A minibinder against a winged helix-turn-helix regulator from Pseudorhodoplanes

The starting design is an 83-residue helical minibinder that lays its first two helices against a mostly helical surface of its target, a winged helix-turn-helix transcriptional regulator from Pseudorhodoplanes sp. All structures and binding effects described here come from prediction rather than measurement.

Target sequence: MKSRPVYDLSQRLPYLINRLGVAIVARATDGGLARFNLTIPMWRVLAVLAHRGELRQVDLSAATSLDAPTVSRLISAGVRRGLVTRTRSDTSNREVTVRLTRAGRDIVVELLPMMVSVERALFRGVSKPDIARFKAILRRMYDNMADYGAAGPKPARKAAPAARRRRS

Starting binder sequence: MTNQERIDNAFDYFRELAGIYFALQDNDKATKAEKAKLQKLFNAAVKEVSAYLKSDGDLKLYDDAMKALNDLADEIDKVIGRL

Co-folded model of the target and the binder:
């Protein structure tokens, strides 16, 4: 019998999450993104704008969980493709806001049911309570990593006890 | 109503109804027949709103999109009222 590795990456949660992510991207691409020549990151931008409306570019970075250079590149590509526009905010001379064009809205209208269909296939054979629990666990893990990044390189300061913030 | 206002209205109305539609598709108290009818109406709304948005302000297509959205909204209201 061969001994198992001391650290089996294939069994670690981050590896499993990445494998699942790759599979989801493949199915979303086949299910609709390829038809519209979109990537998952670009779809995230369009979907967030469809849900939230016009957003500052910095707020879009936070809402999509994409870094600022990536969001900037995606917005520029979206503008060139006529899917979004950039405008200067009425309240700030330096603030850039982004919104969907008519063409961007059309892509969301057509693609949304296809993307939901991929999600339904992902959850086939998984109970609604388990889906809800899994989503809550994923959100908690995301918040843990965000908290770790914010505090990790900085020494803790003496402060009032922090209450765990819930998303609003 | 300006052309931009019609575009905003059709898209915003679609977005609102789509959110409710997906919630009803996941609602165990909605019957299979109700979900099937909602799906048919939702698919029609996708088609008609997309046709309007592809056009450059075509008022007939706007009216068709609004009718499809209103038909979906009426069935949504009927299902929610029964729940």

On binder helix 1, Phe11 nestles among the target's Ala50, Leu100, Arg105, Val108 and Val109. The binder's Phe14, Val46 and Val49 also gather around target Val109, while its Phe22 and Phe42 cover target Leu112, Pro113 and Val116. Salt bridges border these nonpolar contacts, joining binder Asp8 to target Arg105, binder Asp26 to target Arg120, and binder Asp56 to target Arg102. Each mutant is built on, and compared with, the incumbent, meaning the best binder so far.

The F11Y mutant ranks far lower than the starting design. Tyrosine adds a hydroxyl to a ring lodged in largely nonpolar surroundings, and the mutant has no reliably predicted position on the target. The cost of burying a polar group is a plausible cause.

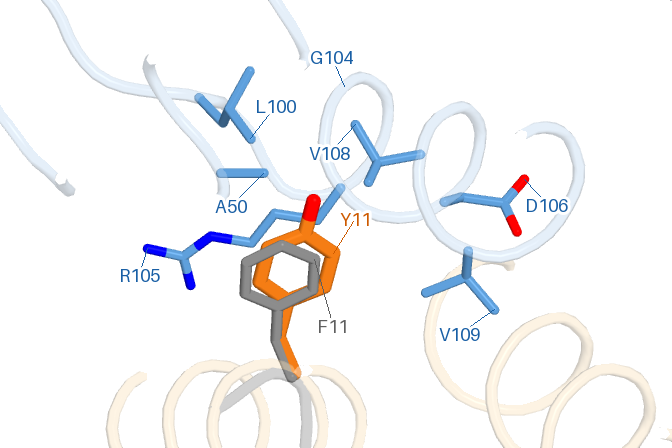
F11Y laid onto the earlier pose, with the old side chain gray, the new one orange, and target residues including Ala50, Leu100, Arg105 and Val109 blue. In every panel, a dashed line is a polar contact in that particular model; some don't hold up in repeat predictions, and the text doesn't count them.

F11W is predicted to be strongly deleterious. The placement of the binder is again uncertain, so there are no new contacts to interpret. The indole may be too bulky for the space between target Ala50 and Val109, and the starting design remains the incumbent.

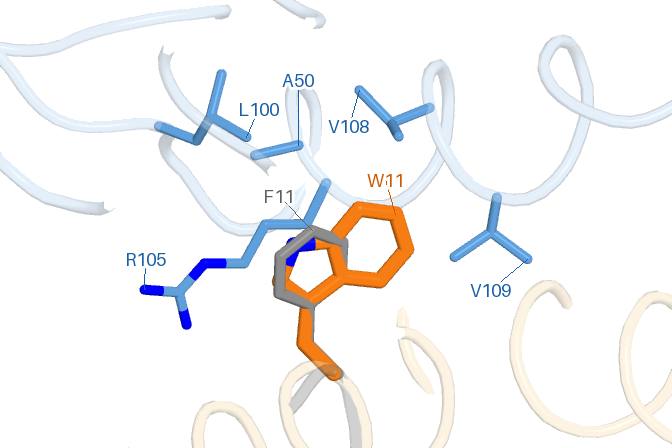
F11W overlaid on the earlier pose, among target Ala50, Leu100, Arg105, Val108 and Val109.

With Q4E, the design ranks higher. Gln4, near the start of binder helix 1, only grazes target Arg99 and Arg105, whereas glutamate forms a salt bridge with Arg99. Binder Ile7 also gains contact with target Arg105. A negative charge of nearly the same shape probably suits this arginine-rich edge. Q4E is carried forward.

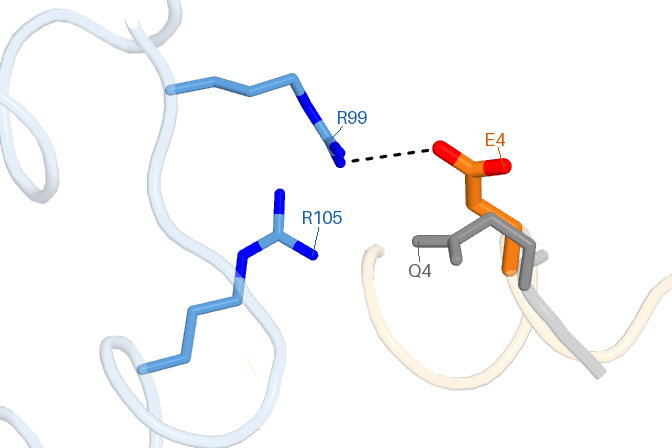
Q4E beside target Arg99 and Arg105.

The F22H mutant ranks far below the new incumbent. Phe22, further along binder helix 1, rests on target Leu112 and Val116, and no dependable arrangement emerges with histidine in its place. A smaller, more polar ring is likely a poor cover for these aliphatic side chains.

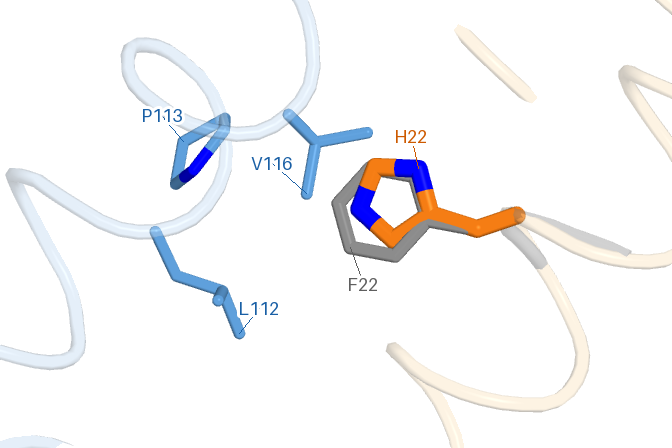
F22H laid onto the earlier pose, with target Leu112, Pro113 and Val116.

Together, R15H and S55F are predicted to be strongly deleterious. In the incumbent, binder Arg15 donates a hydrogen bond to the backbone of target Ala50, and the backbone of binder Ser55, at the end of helix 2, accepts one from target Arg102. The mutant cannot be placed with confidence, and the loss cannot be assigned to either edit alone.

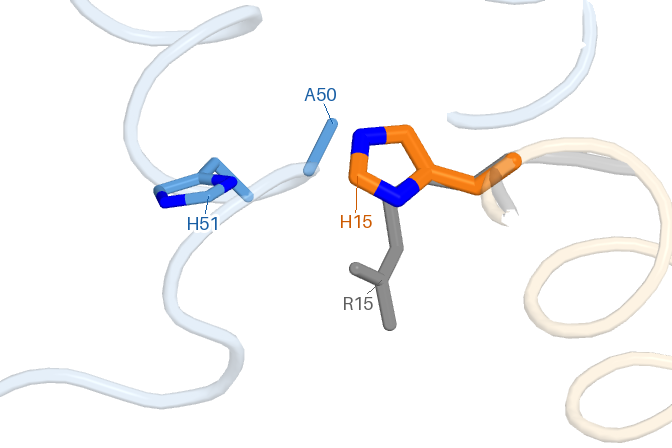
R15H superimposed on the earlier pose, near target Ala50 and His51.

S50Q ranks much lower. Ser50 on binder helix 2 hydrogen-bonds to target Asp106 and lies against target Glu110. Glutamine can also make hydrogen bonds, but it may be too long where the helices approach so closely. The modelled complex is too uncertain to confirm this.

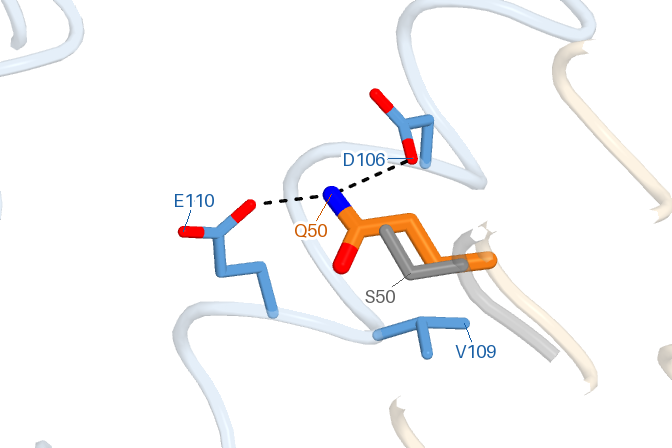
S50Q with target Asp106, Val109 and Glu110.

The prediction for R15S is deleterious. Arginine at binder position 15 reaches the backbone of target Ala50, while serine makes no lasting contact with the target. The short polar side chain seems to give up that hydrogen bond and offer nothing in exchange.

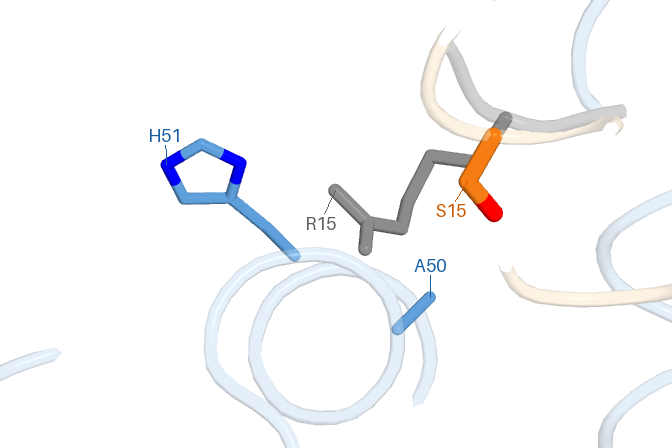
R15S opposite target Ala50 and His51.

F11Y, now made on the incumbent carrying Q4E, ranks lower. Binder Tyr11 keeps phenylalanine's contacts with target Arg105 and Val109 but loses those with Ala50, Leu100 and Val108. Binder Arg15 settles against target Ala50, while binder Ile7 parts from target Arg105. This suggests that the hydroxyl stops the ring from seating fully.

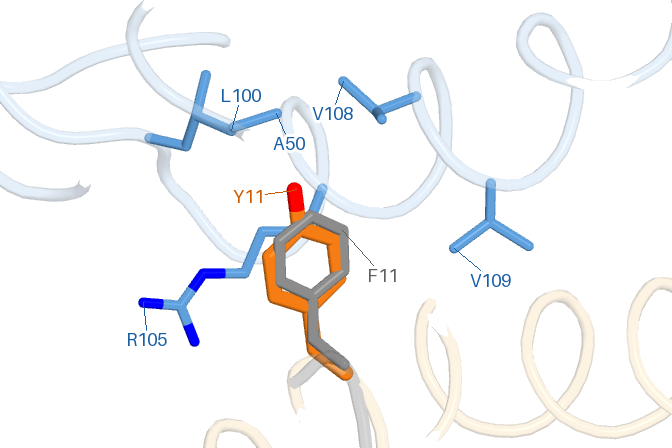
F11Y among target Ala50, Leu100, Arg105, Val108 and Val109.

Combining L53Q with S55I gives a mutant that ranks far lower. Binder Leu53 lies against target Arg102, Arg105 and Asp106, and the binder backbone at positions 53 and 55 hydrogen-bonds to that same Arg102. The mutant yields no trustworthy binding geometry. Losing leucine's nonpolar surface could be responsible, although the edits are not tested separately.

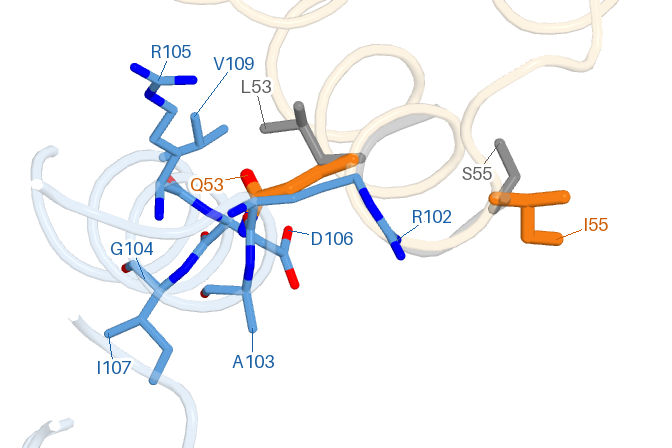
L53Q and S55I laid onto the earlier pose, along target residues including Arg102, Arg105, Asp106 and Val109.

L53I is predicted to be strongly deleterious. Isoleucine retains the backbone hydrogen bond to target Arg102 and still touches target Arg102 and Asp106, but it no longer meets target Arg105. Binder Ile7 loses that arginine too, and binder Lys54 loses its salt bridge to target Asp106. Since leucine and isoleucine are nonpolar isomers, the likely issue is shape: branching nearer the backbone appears to disturb the local fit.

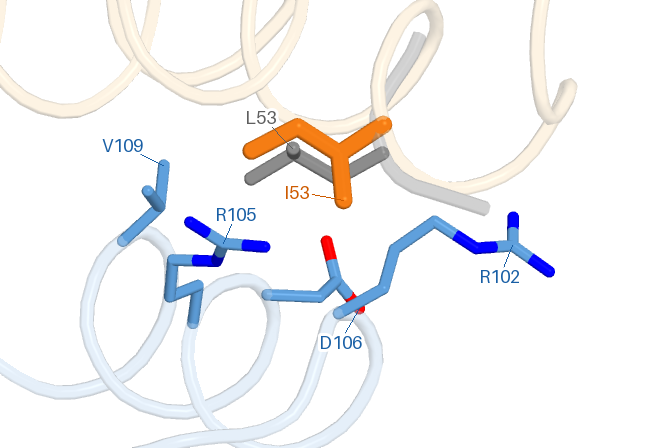
L53I against target Arg102, Arg105, Asp106 and Val109.

The R15I mutant ranks higher. The hydrogen bond to the backbone of target Ala50 disappears, and binder Ile15 only brushes target Ala50, Val108 and Leu112. Such light contacts do not fully explain the gain. Given the serine result, a nonpolar side chain of some bulk may be what suits the rim of this hydrophobic patch. The incumbent now carries Q4E and R15I.

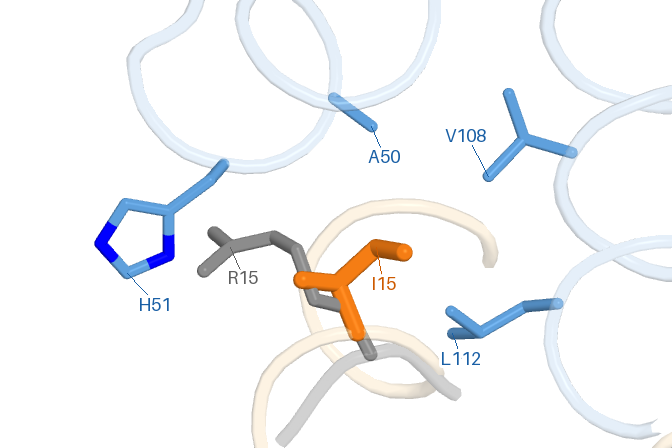
R15I near target Ala50, His51, Val108 and Leu112.

K54R is predicted to be roughly neutral. Like lysine, arginine at this helix 2 position forms salt bridges with target Asp106 and Glu110, but it also approaches the positive charge of target Arg35. Binder Ile15 gains contact with target His51, and the backbone of binder Ser55 bonds to target Arg102, while binder Asp56 loses its packing against that arginine. These shifts may offset one another, and Lys54 stays in the binder.

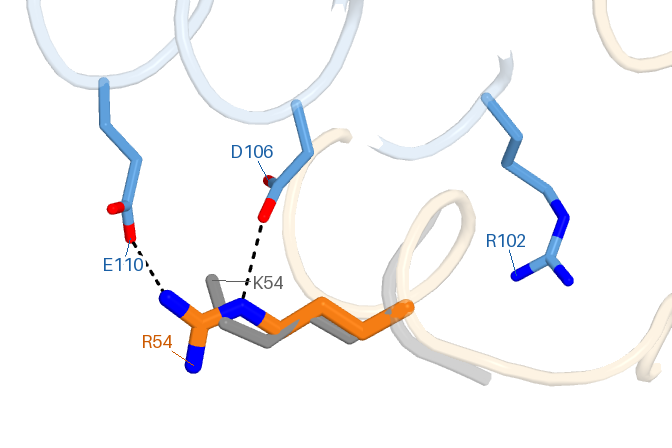
K54R with target Arg102, Asp106 and Glu110.

F11L ranks far lower than the incumbent. Leucine still meets target Ala50 and Arg105 but gives up the ring's contacts with target Leu100, Val108 and Val109. A new contact between binder Leu53 and target Val109 evidently does not compensate. The smaller side chain probably leaves the pocket underfilled.

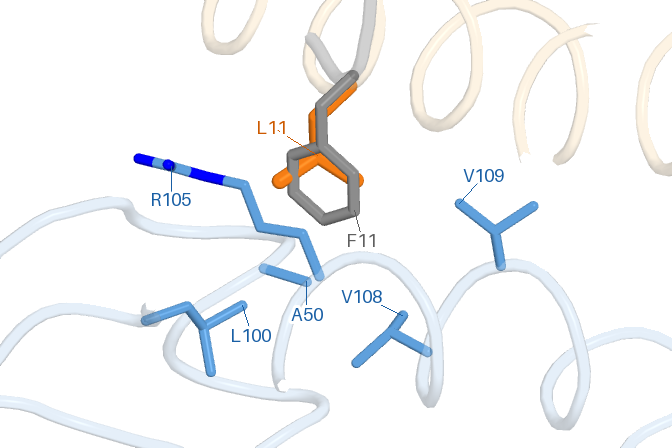
F11L among target Ala50, Leu100, Arg105, Val108 and Val109.

Pairing F11L with D56S is predicted to be strongly deleterious. Serine removes the charge with which Asp56, in a binder loop, pairs with target Arg102, and how the mutant would sit is unresolved. Because F11L alone already ranks far lower, this says little about D56S.

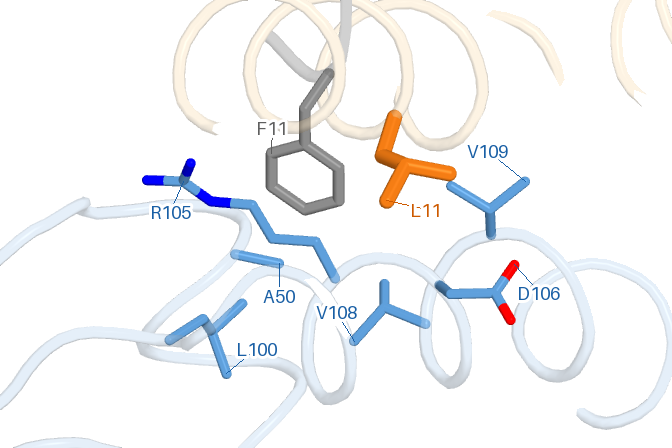
F11L overlaid on the earlier pose, with target Ala50, Leu100, Arg105, Asp106, Val108 and Val109.

The mutant with S55D and D56G ranks about level with the incumbent. Glycine gives up the salt bridge to target Arg102 and hardly contacts it, but the backbones of binder Asp55 and Lys54 now hydrogen-bond to that arginine. Packing is lost between binder Ile7 and target Arg105, and between binder Lys54 and target Asp106. The new bonds and the relocated negative charge may balance the losses. Neither edit is kept.

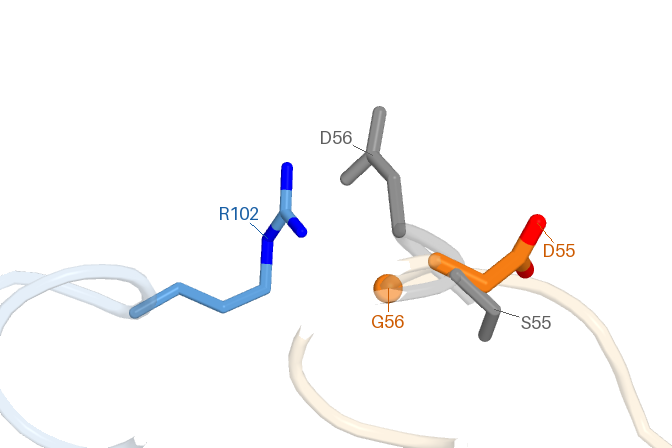
S55D and D56G beside target Arg102.

F14Y together with V79T is predicted to be beneficial. Binder Tyr14 preserves phenylalanine's packing against target Val109 and adds a hydrogen bond to that residue's backbone. Position 79, on binder helix 3, has no persistent target contact as either valine or threonine. The added bond is a plausible explanation, but no mutant isolates either edit, and both are carried forward.

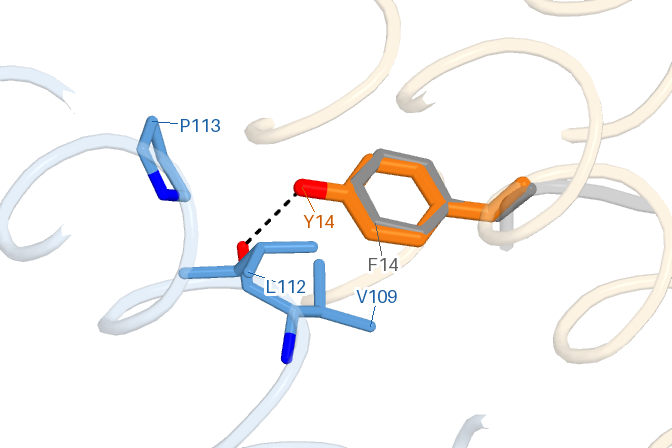
F14Y with target Val109, Leu112 and Pro113.

The best design overall carries Q4E, F14Y, R15I and V79T. It ranks far higher than the starting design, and its interface is confidently predicted. In this model target Arg99 pairs with binder Asp8, and the salt bridge from binder Glu4 is no longer among the steady contacts, so that particular pairing may not be fixed.

Final binder sequence: MTNEERIDNAFDYYIELAGIYFALQDNDKATKAEKAKLQKLFNAAVKEVSAYLKSDGDLKLYDDAMKALNDLADEIDKTIGRL

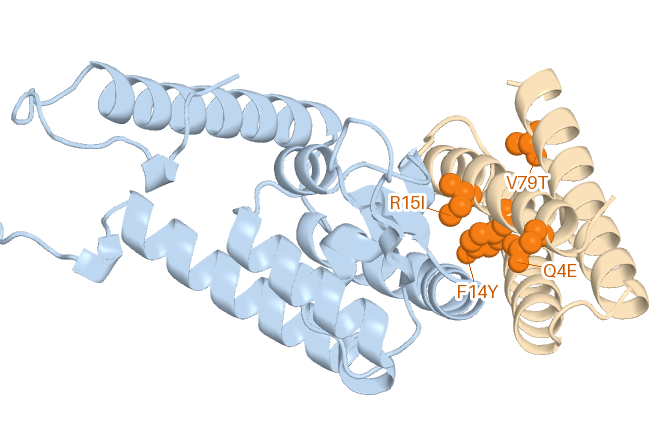
The whole final complex, with the target pale blue, the binder pale orange, and the side chains changed by Q4E, F14Y, R15I and V79T as orange spheres.

For this target, the predictions favor closely fitted nonpolar side chains along its helical stretch from Arg102 to Val116. On the binder, that means phenylalanine at 11 in the pocket by target Ala50 and Val109, phenylalanine at 22 over target Leu112 and Val116, and leucine at 53 against target Arg102 and Arg105. They also favor a small hydrogen-bonding serine at binder position 50 and isoleucine at 15. Tyrosine at 14, able to bond to the target backbone, is favored in the company of threonine at 79.

Around this core, the predictions favor complementary charge: acidic binder residues facing target Arg99, Arg102 and Arg105, and either lysine or arginine at binder position 54 facing target Asp106 and Glu110. The binder's turn at 55 and 56 tolerates some rearrangement. The binder changes they disfavor are a larger, smaller or hydroxyl-bearing side chain at 11, a polar ring at 22, the longer glutamine at 50, beta-branched isoleucine at 53, and a short polar serine at 15.